The starting design is a 76-residue minibinder whose three helices rest against a glutaredoxin family protein from Actinomycetota. All structures and binding changes here are a model's predictions for each variant, not measurements.

Target sequence: MLMLGKPGCHLCDDARAIVTEVLADYPAVTFEEQSILDDAGLLDEYAEEIPVVLIDGRVHTIWRVDPARLRKALG

Starting design: SRAAARAHRRRLRAQYASAPPALLERVRKEVLAEAMEEFERFLADNPDVSDRDIEDFVDDFRTKIHVQITLRVAQQ

Computed backbone of the complex, before any changes:
Amino acid sequence: MLMLGKPGCHLCDDARAIVTEVLADYPAVTFEEQSILDDAGLLDEYAEEIPVVLIDGRVHTIWRVDPARLRKALG
Amino acid sequence: SRAAARAHRRRLRAQYASAPPALLERVRKEVLAEAMEEFERFLADNPDVSDRDIEDFVDDFRTKIHVQITLRVAQQ
């Protein structure tokens, strides 16, 4: 699981808290974060839509994470 | 295609990139607030939507955001 975000992003902080809590029940799932500020292509594409949460390279959601929907996606 | 949509968004960003910074900041905040509310409403109305369907909807939604920013900046 990958989250695209940036430092100082309040929505990113909220999403991280939810993802971290849900993933306590899914120990095989890794969680990575990447700042869009670290890559000009990511900044160009995603500046208006962070956080973006991807599962296996597919967009799961943007902006906010719903715990129930995330659990359904993880199986 | 997603590549075509990405190229379209890049062109839209180029169009509004020269806007006065204060105007652009105000318009971005307005458009994003409205878009977030609309997306929440979509999710509430479609509780069984799959991640595959979400990905397609999100791609279109990204384009809508940039279109709205371009239009509102041009209206000033």

On the binder's first helix, Arg6 and Arg9 form salt bridges with target Glu45, and Arg13 with target Asp44. The second helix sets Arg28 and Leu32 against target Glu48, and Met36 and Phe39 against target Trp63. The third lies along a target strand, from Arg58 to Ile62, and also reaches Tyr46, Glu49 and Trp63. Each round mutates the parent sequence, meaning the best binder so far.

## Round 1: D48N

Problem: What happens when D48N removes a negative charge from the loop between the second and third helices?

Solution: Predicted binding holds level, so the parent sequence stays. Asp48 only grazes target Lys72, whereas Asn48 hydrogen-bonds to it, to no evident benefit.

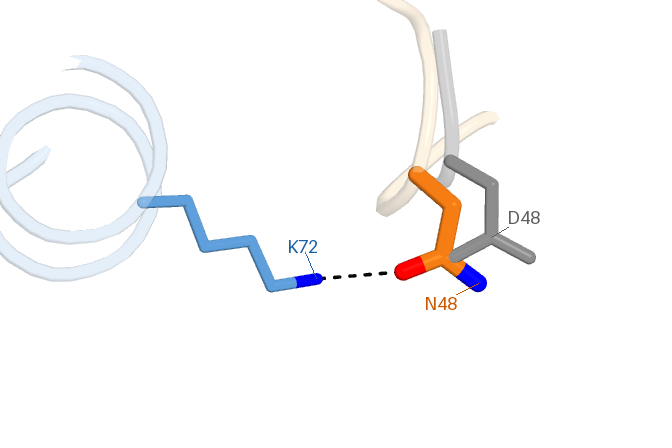
D48N beside target Lys72, with the old side chain in gray, the new one in orange and the target in blue. Throughout, dashed lines are the polar contacts of just the one model drawn; the description keeps to bonds found in a majority of the models.

## Round 2: P47E and V49E

Problem: How does the same loop respond to added acids, P47E and V49E?

Solution: The modelled interaction is about as strong as before, and neither mutation is kept. Pro47 and Val49 skim target Lys72 and Arg69, respectively. Glu47 makes a backbone hydrogen bond to Lys72, while Glu49 finds no lasting partner. Binder Ala35 and Leu43 gain packing, but Glu55 lets go of target Arg58 and Val59, so gains and losses may cancel.

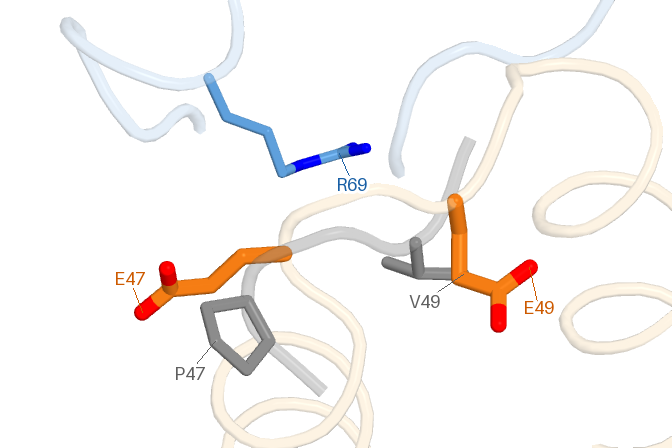
P47E and V49E, shown with target Arg69.

## Round 3: E40K and R62A

Problem: E40K reverses a charge on the second helix, and R62A trims a side chain on the third. What follows?

Solution: This variant is predicted to bind far worse and is set aside. In the parent sequence, Glu40 pairs with target Arg64, and Arg62 lies against target Tyr46 and Glu49. The variant cannot be placed reliably. Repulsion between lysine and Arg64, the packing lost with alanine, or both could be responsible.

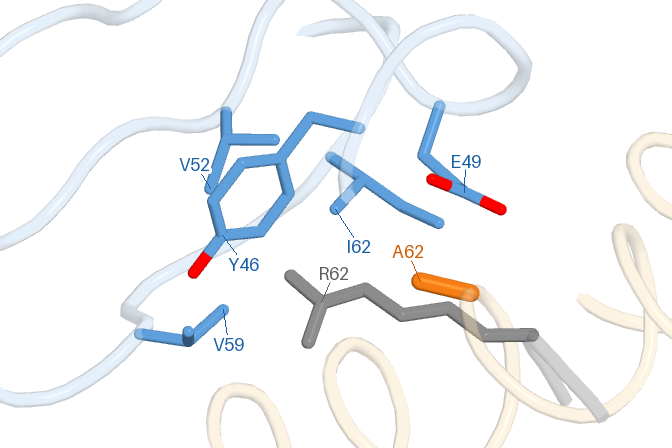
R62A laid onto the earlier design's pose, with target Tyr46, Glu49, Val52, Val59 and Ile62.

## Round 4: R6K and L71E

Problem: What do you expect from R6K on the first helix together with L71E on the third?

Solution: Predicted binding hardly moves, and the parent sequence stands. Lys6 keeps arginine's packing and salt bridge with target Glu45, suggesting that either positive side chain serves. Position 71 stays clear of the target as leucine or glutamate.

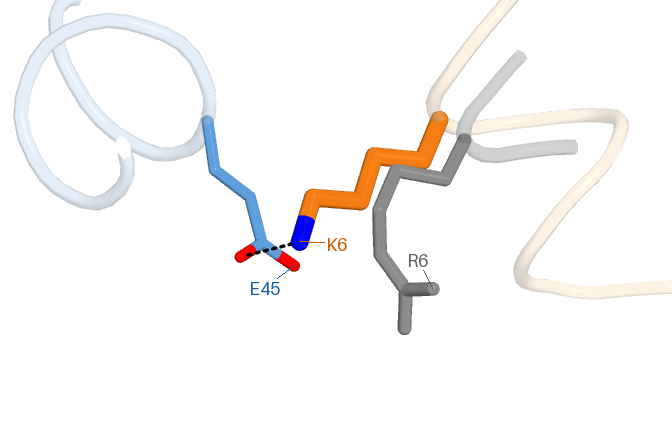
R6K next to target Glu45.

## Round 5: R6K and H66E

Problem: And if R6K comes with a different third-helix mutation, H66E?

Solution: The design is predicted to bind about equally well, and the pair is dropped. Lys6 retains the salt bridge to target Glu45 without the packing. His66 brushes target Glu48 and Glu49, whereas Glu66 has no stable contact. Binder Arg13 and Val58 also shed some contacts, apparently at little cost.

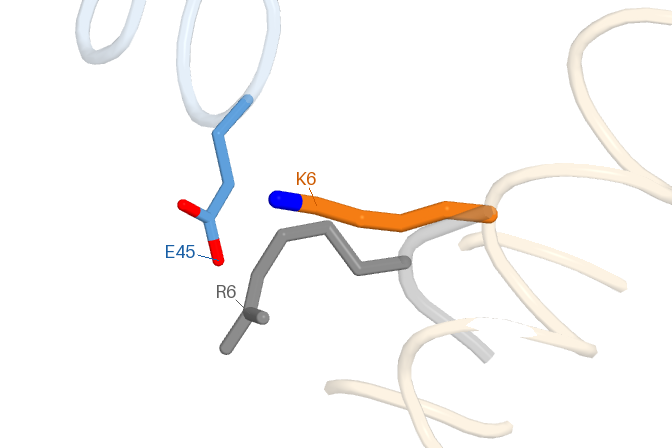
R6K in this variant, with target Glu45.

## Round 6: R13A and F39R

Problem: Suppose R13A takes an arginine from the first helix while F39R adds one to the second. How does the design fare?

Solution: The modelled interaction gets weaker, so the parent sequence remains. Arg13 ordinarily holds both the side chain and backbone of target Asp44, and Phe39 rests on target Ile62 and Trp63. The variant's placement is uncertain, but alanine cannot form a salt bridge, and a charge probably suits that hydrophobic patch poorly. Either mutation could account for the decline.

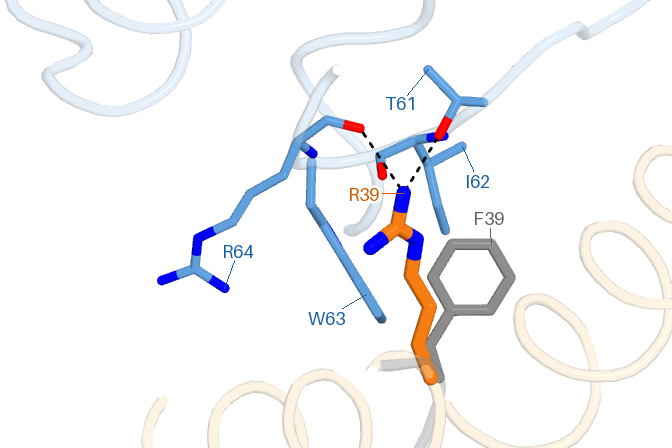
F39R with target Thr61, Ile62, Trp63 and Arg64.

## Round 7: L32Y

Problem: What does a new aromatic ring on the second helix, L32Y, do?

Solution: It makes no clear difference to predicted binding and is not retained. Tyr32 lies against target Glu48, as leucine does, and extends to Trp63. Meanwhile binder Val58 loses touch with target Val59, which may offset the extra reach.

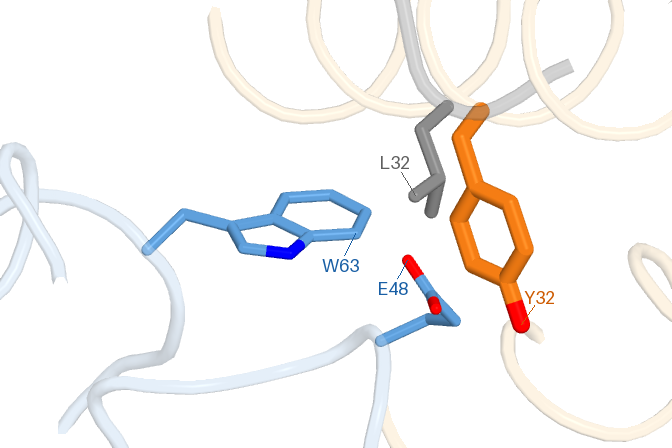
L32Y alongside target Glu48 and Trp63.

## Round 8: F39Y and E55D

Problem: F39Y adds a hydroxyl on the second helix, and E55D shortens an acid on the third. What is the result?

Solution: Together they are predicted to boost binding greatly, and this variant becomes the parent sequence. Tyr39 preserves the ring's packing against target Ile62 and Trp63 and adds a hydrogen bond to Thr61. Asp55 gives up glutamate's salt bridge with target Arg58, yet still sits against Arg58 and Val59 and bonds to the Val59 backbone. Binder Arg62 also gains contact with target Glu45. The hydroxyl may anchor the ring, and the shorter acid may fit the strand better, but their contributions cannot be separated here.

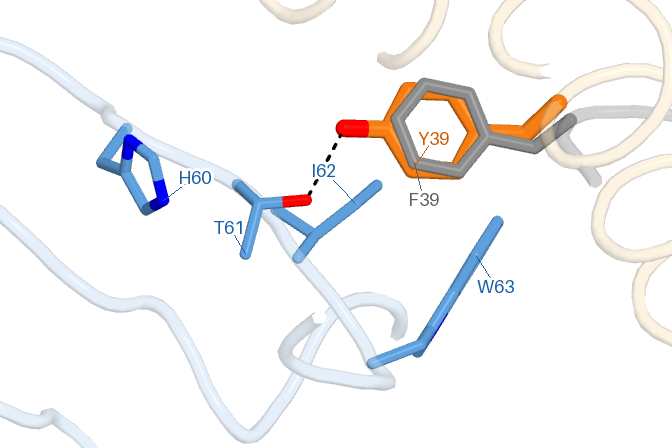
F39Y among target His60, Thr61, Ile62 and Trp63.

## Round 9: I54V

Problem: How does the third helix take I54V, which removes a single carbon?

Solution: The modelled interaction gets stronger, and Val54 is carried forward. Ile54 presses on target Val59, while valine only skims Val59, His60, Thr61 and Arg69. Perhaps the smaller residue lets its neighbours settle, though the contacts alone do not explain the gain.

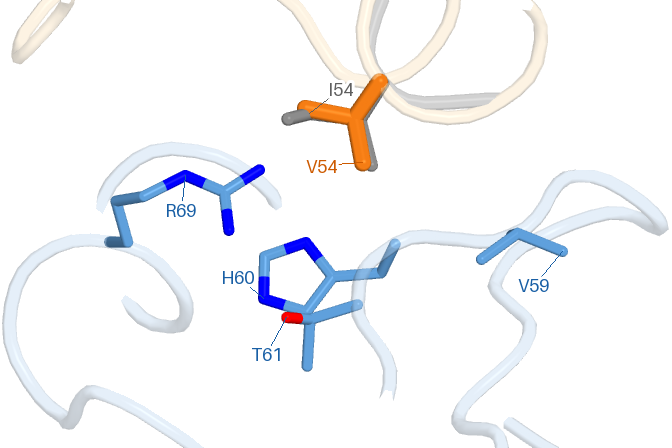
I54V with target Val59, His60, Thr61 and Arg69.

## Round 10: F61L

Problem: Further along that helix, F61L exchanges a ring for a branched chain. Which way does it go?

Solution: The variant is predicted to bind better, so Leu61 joins the parent sequence. Both side chains lean on target Trp63. With leucine, binder Tyr39 gains a hydrogen bond to the backbone of target Ile62, although binder Ile65 leaves Trp63 and Arg10 loses a salt bridge with target Asp44. Less bulk here may allow a closer fit around the tyrosine.

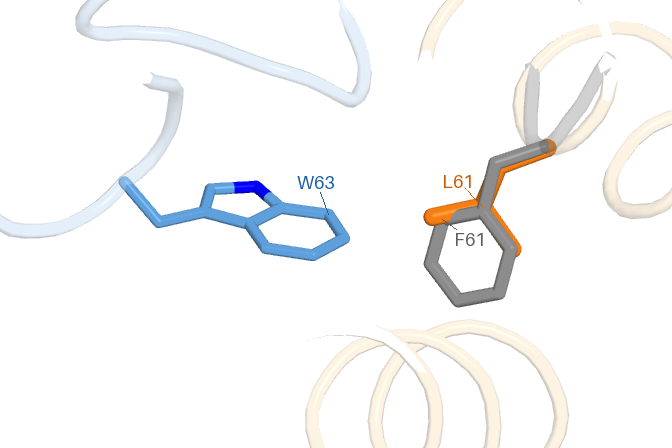
F61L beside target Trp63.

## Round 11: D48N

Problem: What does the loop mutation D48N do in the current parent sequence?

Solution: Predicted binding is again much the same, and Asp48 stays. By now the aspartate forms a salt bridge with target Lys72. Asparagine replaces it with a hydrogen bond, suggesting that the charge is dispensable.

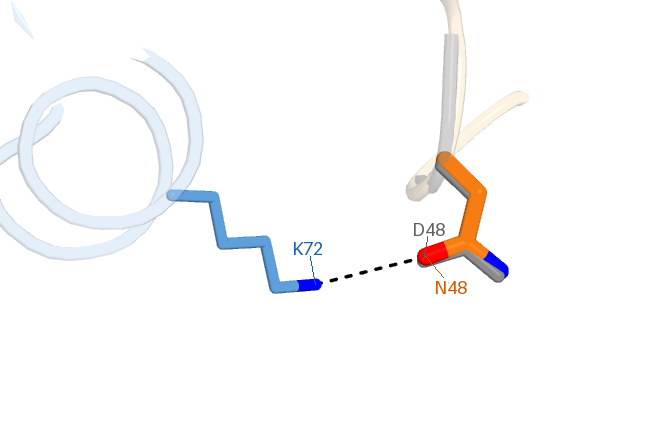
D48N and target Lys72.

## Round 12: D48E

Problem: What if D48E keeps that charge and lengthens the side chain?

Solution: The modelled interaction holds steady, leaving the parent sequence as it is. Glutamate pairs with target Lys72 just as aspartate does. A loop facing a flexible lysine can probably accommodate either length.

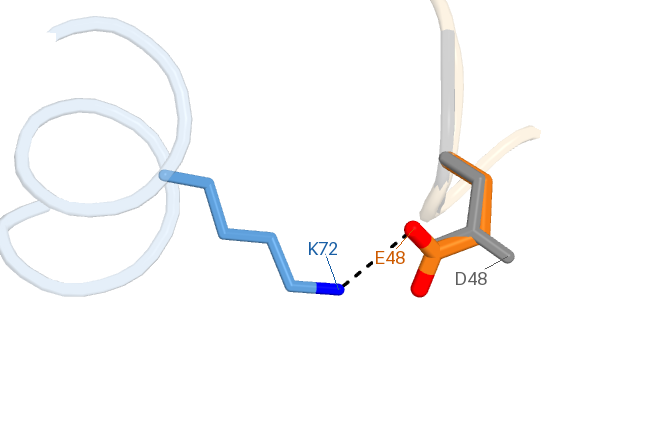
D48E near target Lys72.

## Round 13: L24N and D55E

Problem: Consider L24N on the second helix, with D55E restoring glutamate on the third. What would you predict?

Solution: The pair is predicted to diminish binding and is discarded. Neither Leu24 nor Asn24 has a lasting target contact, and Glu55 meets target Arg58 and Val59 as Asp55 does. Salt bridges appear elsewhere, but binder Val58 slips off target Val59. The longer acid may disturb the fit, which would agree with round 8, or asparagine may destabilize its helix.

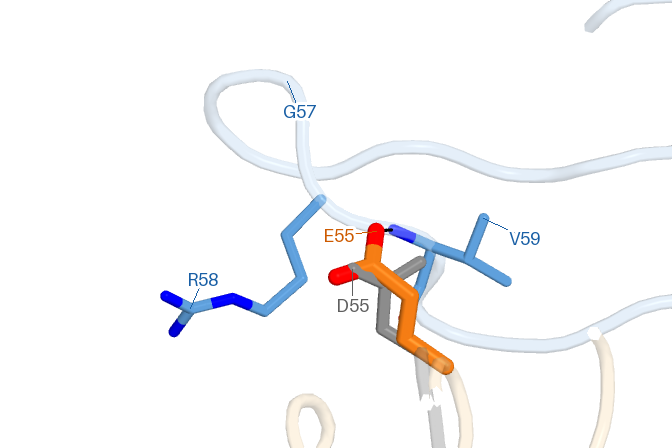
D55E with target Gly57, Arg58 and Val59.

## Round 14: R9Y and R52E

Problem: What comes of replacing arginines on the first and third helices through R9Y and R52E?

Solution: The design is predicted to bind worse, so both arginines stay. Tyr9 touches target Glu45 but cannot keep the salt bridge made by Arg9, although binder Arg2 and Arg6 now pair with that acid. Glu52 remains against target Arg58 and removes a close approach of positive charges, which ought to help. Losing the Arg9 bridge may outweigh this, but the contacts leave the cause unsettled.

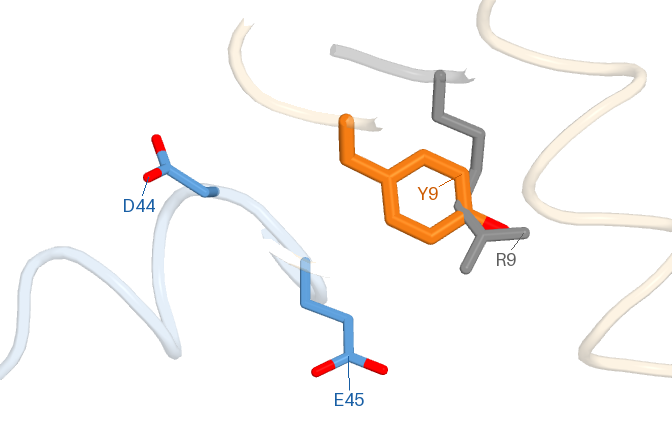
R9Y beside target Asp44 and Glu45.

## Round 15: R10A

Problem: How does the first helix respond to R10A alone?

Solution: There is little change in predicted binding, and the mutation is not adopted. Arg10 only grazes target Asp44, and alanine falls short of it. Binder Arg13 also loses its salt bridge to Asp44, so that pairing seems not to be essential.

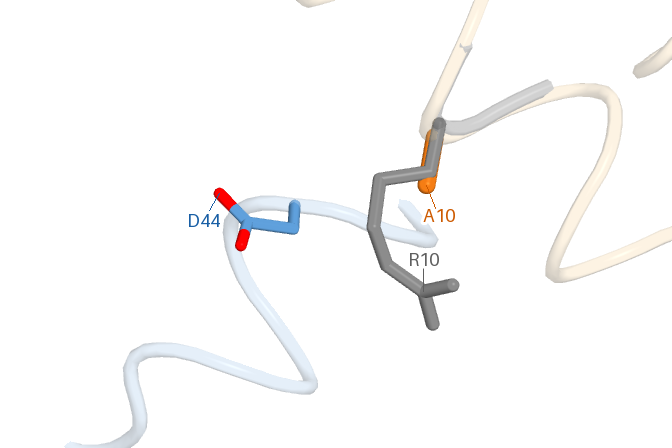
R10A with target Asp44.

## Round 16: R52K

Problem: R52K trades one positive residue for another on the third helix. What is the effect?

Solution: The variant is expected to bind about as well as the parent sequence, which keeps Arg52. Lysine still rests against target Arg58 without bringing the like charges so close. That repulsion therefore appears to cost little.

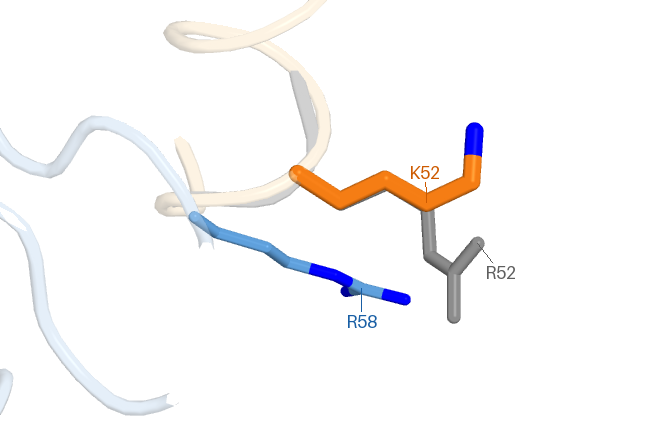
R52K next to target Arg58.

## Round 17: V54T

Problem: What happens when V54T puts a polar side chain of similar shape into the third helix?

Solution: The modelled interaction is essentially unchanged in strength, and Val54 remains. Threonine hydrogen-bonds to target Arg69, which valine merely brushes, and binder Leu43 also comes against Arg69. Taken with round 9, this suggests that size matters more than polarity here.

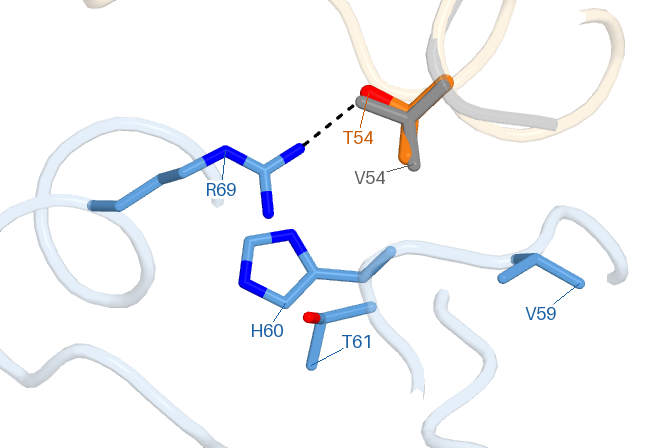
V54T among target Val59, His60, Thr61 and Arg69.

## What the target wants

The best design of the series carries F39Y, I54V, E55D and F61L. It is predicted to bind far better than the start, with a confidently modelled interface.

Final sequence: SRAAARAHRRRLRAQYASAPPALLERVRKEVLAEAMEEYERFLADNPDVSDRDVDDFVDDLRTKIHVQITLRVAQQ

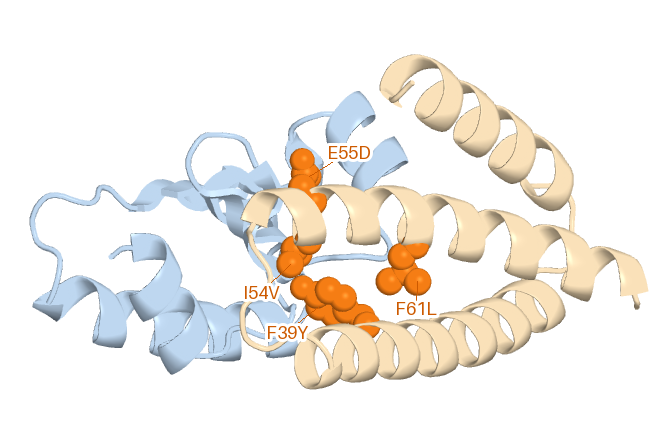
The whole final complex, with the target in pale blue, the binder in pale orange and side chains that differ from the start as orange spheres.

The predictions favor a binder that fits closely over the target's Arg58 to Trp63 stretch. At binder position 39 they favor tyrosine, which covers target Ile62 and Trp63 while hydrogen-bonding to Thr61 and the Ile62 backbone. It comes with a short acid at 55, bonded to the target's Val59 backbone, and the benefit is seen only for the pair. Binder Met36 and Val58 supply hydrophobic packing nearby. Modest size is preferred at 61, leucine over phenylalanine, and at 54, valine or threonine over isoleucine.

Around this centre, the favored design meets the target's acidic Asp44, Glu45, Glu48 and Glu49 with arginines at 6, 9, 13, 28 and 62, while binder Asp51 engages target His60 and Arg69. There is latitude for lysine at 6 or 52, alanine at 10, tyrosine at 32, and asparagine or glutamate at 48.

The predictions argue against the combinations that remove Arg9, Arg13 or Arg62, reverse the charge at 40 or 52, put arginine at 39, or join a longer acid at 55 with asparagine at 24. Each of those warnings rests on a double mutation, so no single change takes the blame. An added contact alone is also a poor guide, since several leave predicted binding where it was.